The target is a fibronectin type-III domain-containing protein.

Target sequence: MVIKNRDDNELPGPPSKPQVTDVTKNSVSLSWQPGLAGATPISSFVIEAFSQSVSNSWQTVADHVKTTQYTVKGLRPNTIYLFMVRAVNTQGLSDPSPMSEPVRTQGTWISLHGTVE

Starting binder, a 68-residue minibinder: SRRRRDRELREEFFRIMQKVKSPREVREAYERFLRERGGEASPSARRQIRSMFRFFLMMREEEERAAQ

In silico complex, binder last:
Amino acid sequence: MVIKNRDDNELPGPPSKPQVTDVTKNSVSLSWQPGLAGATPISSFVIEAFSQSVSNSWQTVADHVKTTQYTVKGLRPNTIYLFMVRAVNTQGLSDPSPMSEPVRTQGTWISLHGTVE
Amino acid sequence: SRRRRDRELREEFFRIMQKVKSPREVREAYERFLRERGGEASPSARRQIRSMFRFFLMMREEEERAAQ
């Protein structure tokens, strides 16, 4: 058995760049495509997020994601995030996808108008 | 090897971007990185580096406005 082949064909290829499909004040919805399969089928995805105002490192914000779409919740409002996705098979994690475009969650505001017209 | 080189370049650029603190520094670092290392990167890696540049530029511009 050749353990050194883990990086060649054992692991999945990275997913495509995640697309931002919806944004709220506390969530971002993402959609992507899987990359090439590795030695075993892709079983799930991991989503990582970065915002320097929240952390100095990429943080796992979802794992065991079984679909190629996902809504990341629990985000801070009015905050700029980047996202990456990795594929998982029995051999491990892919390299990360390309980063998403930057996305800002919506803010909280107070209307200065009394009623909607 | 190209894949490894591209990953190393992206990681290096990301570390540079975390250290610079103003929009001017972000632009200067990006221009320098492209000049010194850009020829080593695939087109795909260069696009990702540009996306990182835009992310950090946006963040630093917002911070600068908030400080006024």

Every structure and binding outcome here is computed, not measured.

What happens when binder Gln48 goes to Met and Glu62 to Arg? Both lie in helix 3, where Gln48 rests on target Pro98 and Glu62 forms a salt bridge with target Arg104.

Result: The mutant ranks worse than the starting design, which remains the incumbent. It has no reliable pose. Arg62 may repel target Arg104, but either swap could be responsible.

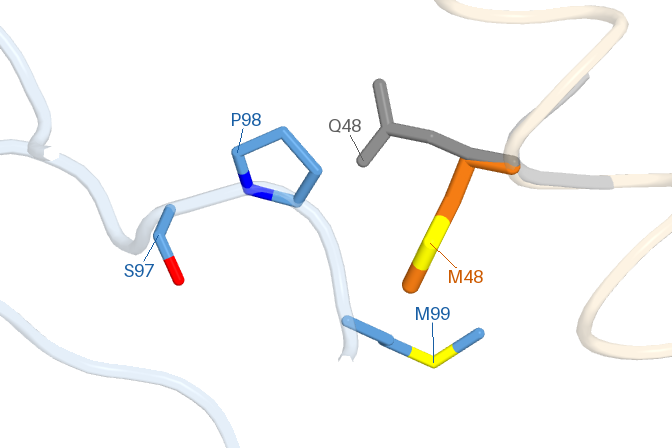
Gln48 to Met, laid onto the earlier design's pose near target Ser97, Pro98 and Met99, with the old side chain gray, the new one orange and target residues blue. In every panel, a dashed line is a polar contact in that particular model; the description keeps to bonds found in a majority of the models.

What about binder Arg7 to Tyr with Glu62 to Asp? Arg7, in helix 1, has no lasting target contact, while Glu62 pairs with target Arg104.

Result: Predicted to bind far more tightly, this mutant becomes the incumbent. Asp62 keeps the salt bridge, and Tyr7 finds no steady partner. Binder Ser51 gains a hydrogen bond to target Glu101 and binder Arg54 meets target Pro102, while contacts with target Trp58 and Ile80 are lost. The shorter acid may seat the helix better, though neither swap is isolated.

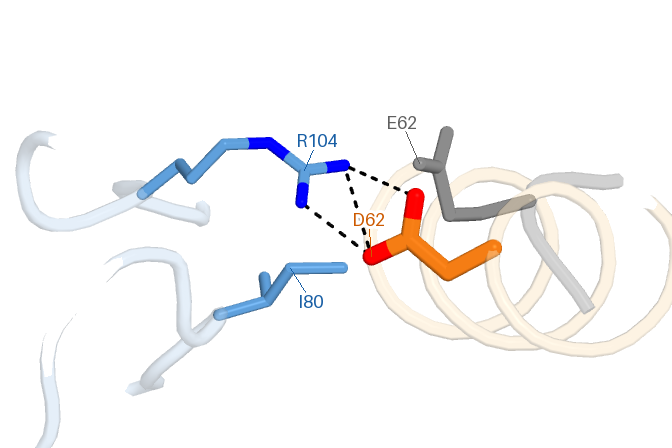
Glu62 to Asp, with target Ile80 and Arg104.

How does binder Phe56 to Met fare? This helix 3 ring only grazes target Phe50 and Gln52.

Result: It ranks far worse, and its placement is uncertain. Such light contacts hardly explain the loss; the ring may help shape the binder itself.

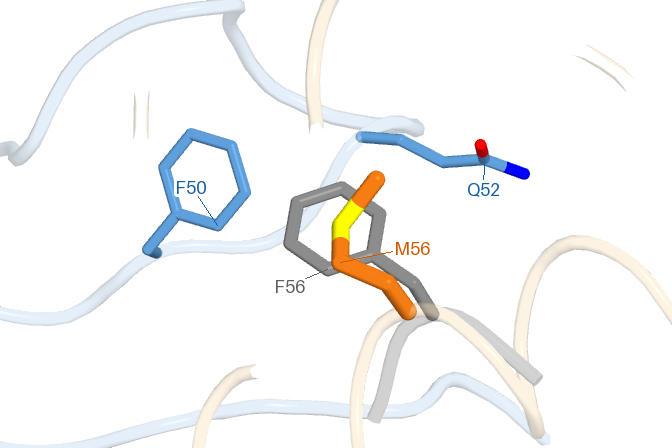
Phe56 to Met, with target Phe50 and Gln52.

What does binder Gln48 to Glu do? In the incumbent, Gln48 lies against target Pro98 and Met99 and hydrogen-bonds to the latter's backbone.

Result: The ranking is about level, so the incumbent stays. Glu48 keeps Pro98 and the hydrogen bond but loses the packing against Met99, and binder Arg3 gains a salt bridge to target Asp95. Glu's similar shape probably lets it stand in for Gln.

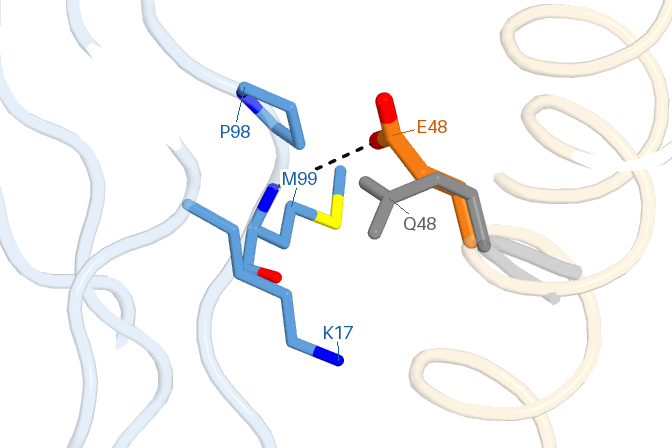
Gln48 to Glu, with target Lys17, Pro98 and Met99.

What follows from binder Phe14 to Arg and Met52 to Asn? Phe14, in helix 1, leans on target Phe50, and Met52, in helix 3, on target Met99.

Result: Predicted binding is much weaker. Arg14 holds no steady contact, Asn52 still touches Met99, and binder Phe55 picks up target Ser51. Both swaps put polar groups against hydrophobic partners, so either could be costly.

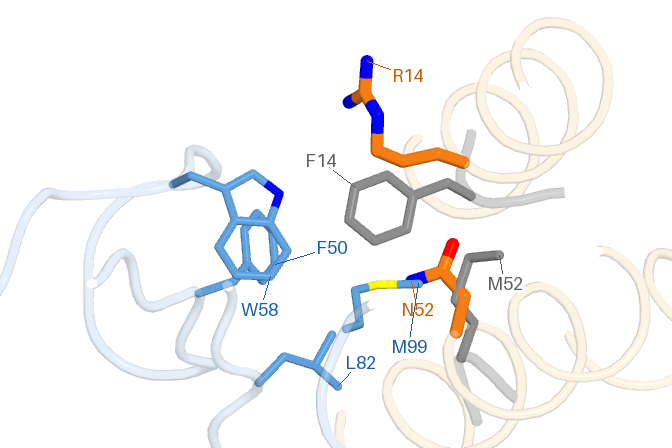
Met52 to Asn and Phe14 to Arg, with target Phe50, Trp58, Leu82 and Met99.

And binder Phe55 to Tyr with Asp62 to Met? Phe55, in helix 3, nestles among target Phe50, Ile80, Tyr81, Leu82 and Pro102. Asp62 pairs with target Arg104.

Result: This mutant ranks worse. Tyr55 keeps those neighbours and adds a hydrogen bond to the backbone of target Gln52. Met62 touches target Asn78, Ile80 and Arg104 but cannot form a salt bridge. That loss, or the cost of burying a hydroxyl, may outweigh the new contacts.

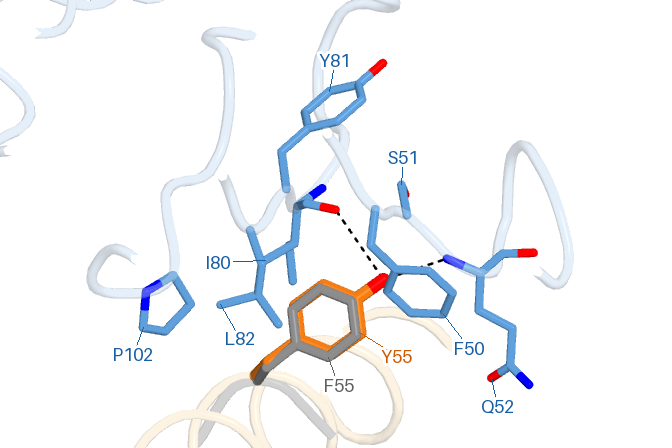
Phe55 to Tyr, with target Phe50, Ser51, Gln52, Ile80, Tyr81, Leu82 and Pro102.

What comes of binder Pro23 to Ala and Ala41 to Met? Pro23 is in helix 2 and Ala41 in a loop, neither in steady contact with the target.

Result: The pair is predicted to bind far more weakly. The new residues also lack target partners, so contacts offer no explanation. An effect on the binder's fold is possible.

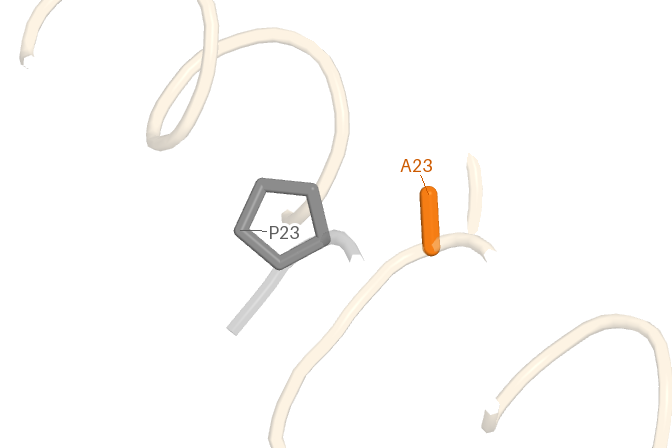
Pro23 to Ala, with no target residue near enough to draw.

How does binder Phe55 to Leu compare? The ring sits in the largely hydrophobic patch around target Phe50, Ile80 and Leu82.

Result: Leu ranks far worse, with no dependable pose. Hydrophobicity alone seems insufficient, perhaps because the patch needs a broad, flat ring to cover it.

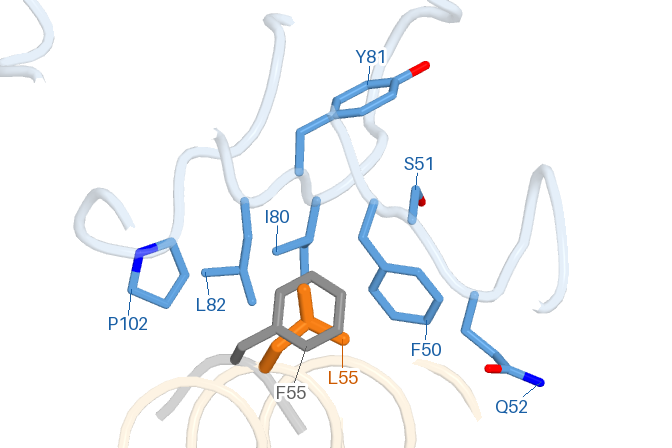
Phe55 to Leu, with target Phe50, Ser51, Gln52, Ile80, Tyr81, Leu82 and Pro102.

What if binder Phe55 and Arg60 both go to Met? Phe55 covers that same patch, while Arg60, also in helix 3, just brushes target Gln52.

Result: The mutant ranks far worse and cannot be placed with confidence. This fits a need for a ring at 55, although the Arg60 swap may contribute.

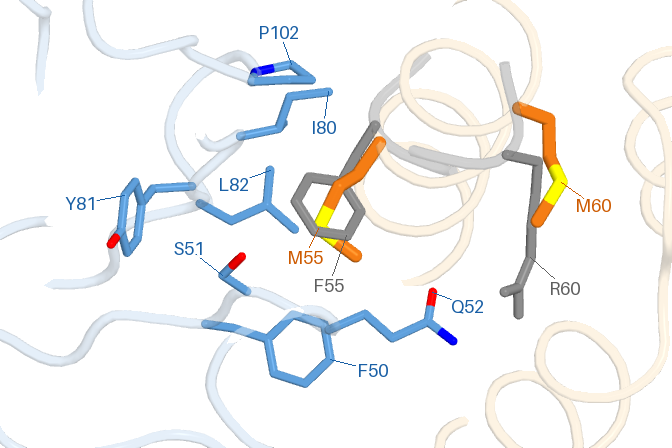
Phe55 to Met and Arg60 to Met, with target Phe50, Ser51, Gln52, Ile80, Tyr81, Leu82 and Pro102.

What is the effect of binder Arg54 to Ile? From helix 3, Arg54 makes a salt bridge with target Glu101 and rests on target Pro102.

Result: Predicted binding is essentially unchanged, and Arg54 is retained. Ile54 keeps Pro102 without the salt bridge. Binder Phe14 and Phe56 settle against target Trp58 and Phe50 respectively, while binder Met58 leaves Pro102. The charge pair may add little, or the shifted packing may compensate.

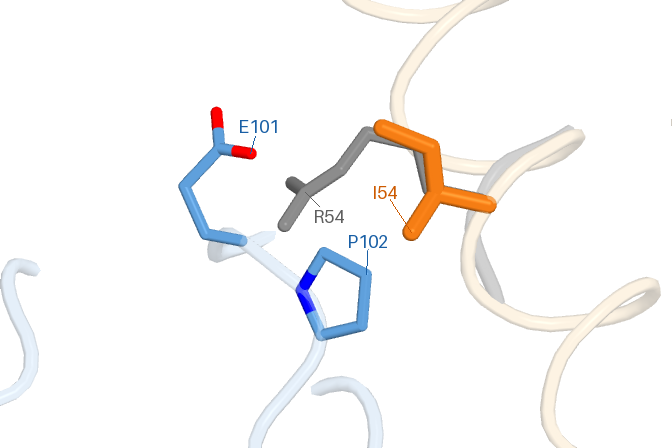
Arg54 to Ile, with target Glu101 and Pro102.

How do binder Phe56 to Ile and Met59 to Ile fare together? Phe56 skims target Phe50 and Gln52, and Met59, a helical turn along, lies against that Gln52.

Result: They rank far worse, and no trustworthy pose emerges. Losing the Phe56 ring may be enough, as with Met there, though Ile's branching near the backbone could also disturb the helix.

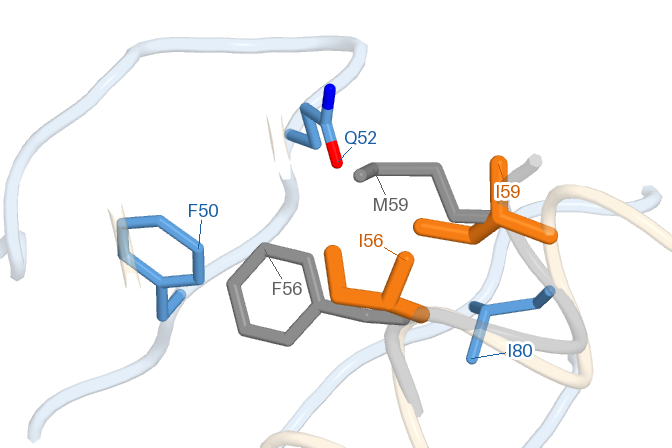
Met59 to Ile and Phe56 to Ile, with target Phe50, Gln52 and Ile80.

What about Tyr in place of both binder Phe14 and Asp62? Phe14 contacts target Phe50, and Asp62 offsets the charge of target Arg104.

Result: The prediction is for much weaker binding, with the pose in doubt. Tyr62 cannot supply the negative charge, and Tyr14 brings a hydroxyl to a hydrophobic contact. Either might account for the drop.

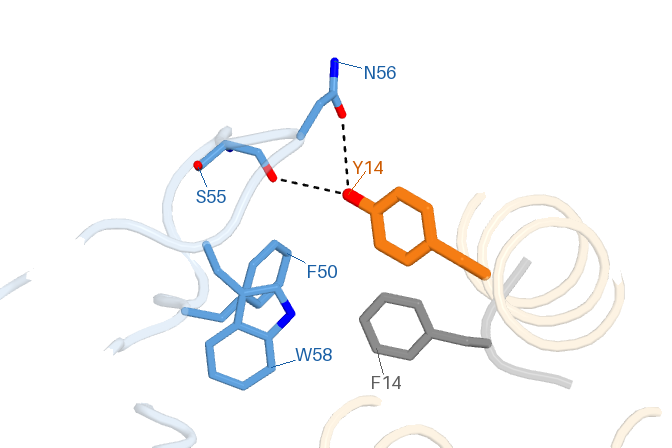
Phe14 to Tyr, with target Phe50, Ser55, Asn56 and Trp58.

What happens with binder Ile49 to Val and Met52 to Leu? Both are in helix 3, where Ile49 has no regular target contact and Met52 touches target Met99.

Result: The mutant ranks better and takes over as incumbent. Leu52 stays on Met99, binder Arg10 now joins it, and Val49 still has no partner. Less flexible than Met and more hydrophobic than Asn, Leu may suit this spot, but Val49 could share the credit.

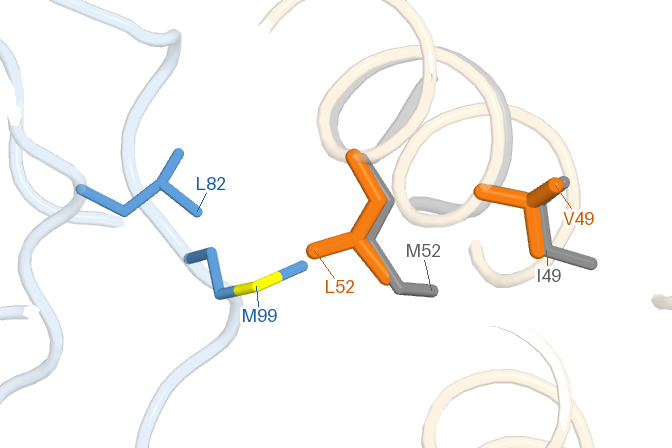
Met52 to Leu and Ile49 to Val, with target Leu82 and Met99.

What does swapping binder Arg10 to Glu and Glu12 to Arg do? In helix 1, Arg10 lies against target Met99, while Glu12 has no stable target contact.

Result: This mutant is predicted to bind more weakly. Neither new residue holds on to the target, although binder Gln18 gains a hydrogen bond to the backbone of target Asn56. Glu10 may be too short to cover Met99, and the charge changes could also affect the binder's fold.

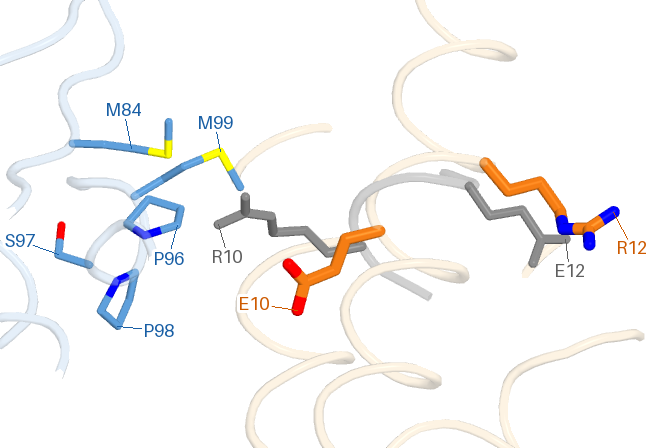
Arg10 to Glu and Glu12 to Arg, with target Met84, Pro96, Ser97, Pro98 and Met99.

How about binder Gln18 to Met? This helix 1 residue lightly touches target Phe50, Gln52 and Asn56.

Result: It ranks about the same, and Gln18 stays. Met18 sits more closely against those residues, and binder Arg3 reaches target Pro14. Extra packing here apparently buys little.

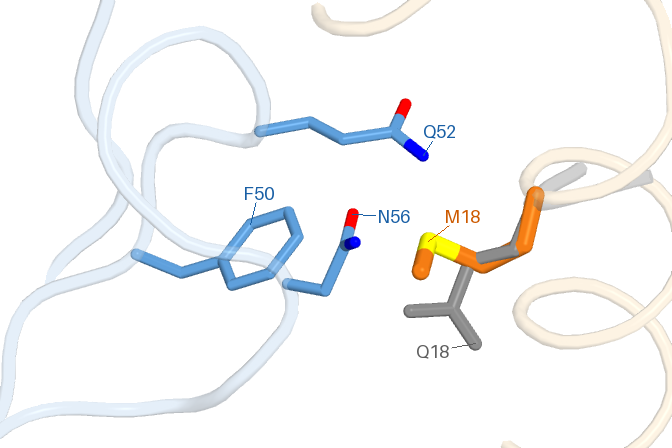
Gln18 to Met, with target Phe50, Gln52 and Asn56.

What follows from binder Arg60 to Phe? Arg60 makes only glancing contact with target Gln52.

Result: The mutant ranks worse. Phe60 has no steady partner, though binder Arg3 again meets target Pro14. This position probably faces water, which would suit Arg better than a hydrophobic side chain.

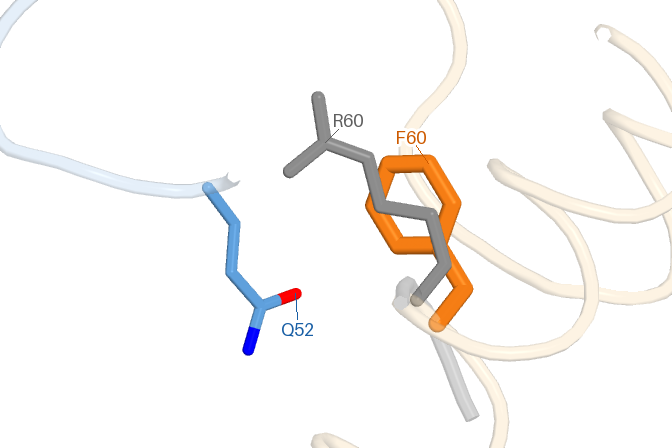
Arg60 to Phe, with target Gln52.

And binder Tyr7 to Asp with Asp62 to Tyr? In the incumbent, Tyr7 grazes target Pro96 and Asp62 bridges to target Arg104.

Result: Binding is predicted to be far weaker, and the pose is unresolved. Every mutant lacking an acid at 62 has ranked worse, which points to the salt bridge, but each also carried another swap.

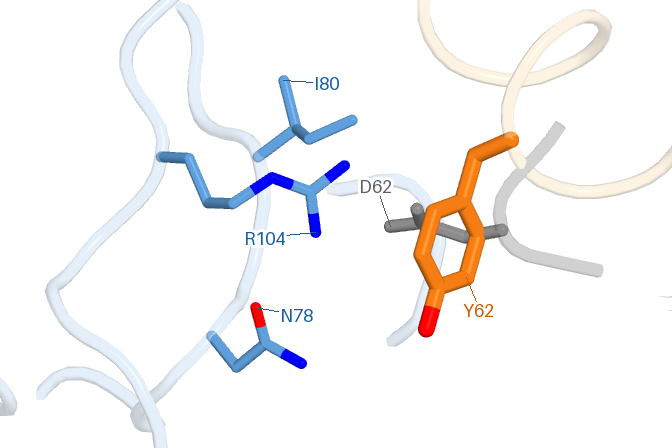
Asp62 to Tyr, with target Asn78, Ile80 and Arg104.

What does binder Ser51 to Ile do? From helix 3, Ser51 hydrogen-bonds to target Glu101.

Result: Predicted to bind more tightly, it becomes the incumbent. Ile51 gives up the hydrogen bond and lies along the target loop of Met99, Ser100, Glu101 and Pro102. A close fit to this loop is probably worth more than a polar bond that water can also supply.

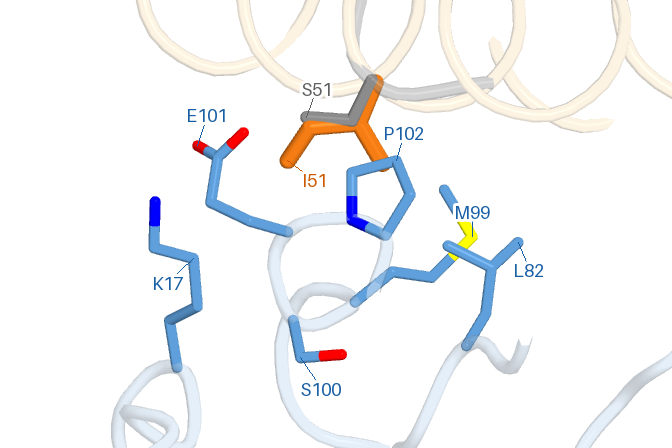
Ser51 to Ile, with target Lys17, Leu82, Met99, Ser100, Glu101 and Pro102.

How do binder Gln18 to Glu and Ile51 to Leu compare? Gln18 brushes target Phe50, Gln52 and Asn56, while Ile51 spans the target loop from Met99 to Pro102.

Result: The mutant ranks far worse. Glu18 keeps the same faint contacts, but Leu51 touches only Glu101. Ile's branching near the backbone probably fits the loop better, though the new charge at 18 may also matter.

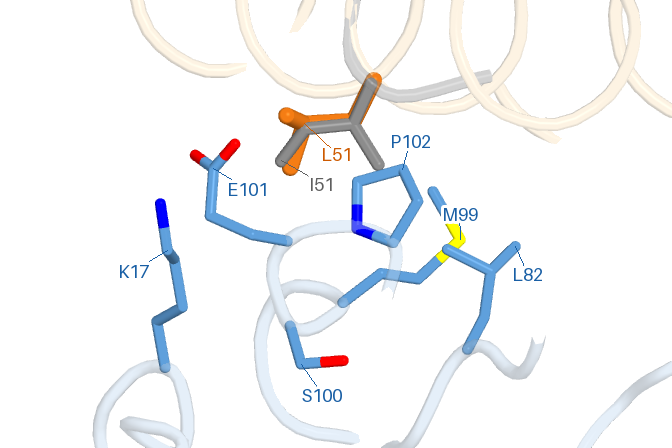
Ile51 to Leu, with target Lys17, Leu82, Met99, Ser100, Glu101 and Pro102.

The best design overall carries Arg7 to Tyr, Ile49 to Val, Ser51 to Ile, Met52 to Leu and Glu62 to Asp. It ranks far better than the start, and its interface is predicted with confidence.

Final binder: SRRRRDYELREEFFRIMQKVKSPREVREAYERFLRERGGEASPSARRQVRILFRFFLMMREDEERAAQ

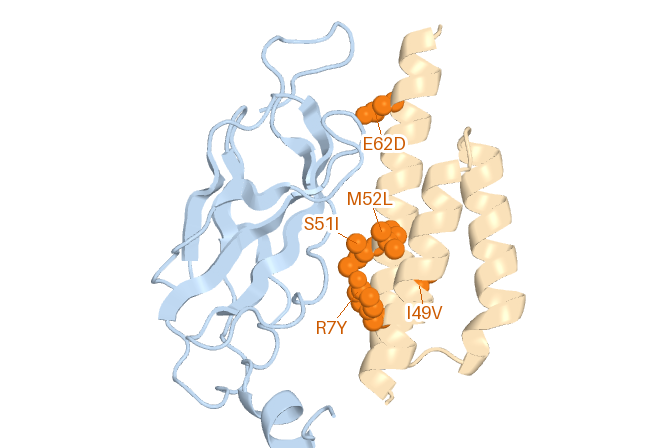
The whole final complex, with the target pale blue, the binder pale orange and side chains that differ from the start as orange spheres.

The predictions favor a binder whose helix 3 covers the target's hydrophobic strand surface and the neighbouring loop. Phe at binder position 55 is central, meeting target Phe50, Ile80, Tyr81, Leu82 and Pro102. Around it, binder Phe14 rests on target Phe50 and Trp58, binder Met58 on target Ile80 and Pro102, and binder Met59 on target Gln52. Binder Phe56 is worth keeping despite its light contact.

Along the target loop from Pro98 to Pro102, the clearest single gain comes from Ile at binder position 51. Binder Leu52 and the long Arg10 side chain cover target Met99, and Gln or Glu at binder position 48 bonds to its backbone. Opposite target Arg104, an acid at binder position 62 is favored, with Asp in the best design, although that evidence comes from paired swaps. Binder Arg65 also lies near Arg104, a like-charge pairing left untested.

Binder positions 54 and 18 tolerate Ile and Met respectively, with no predicted gain. The predictions argue against non-aromatic residues at 55 or 56 and Phe at 60 and, less certainly, against polar groups at 14 or 52 and Leu at 51. They also caution against assuming that residues away from the interface are free to change.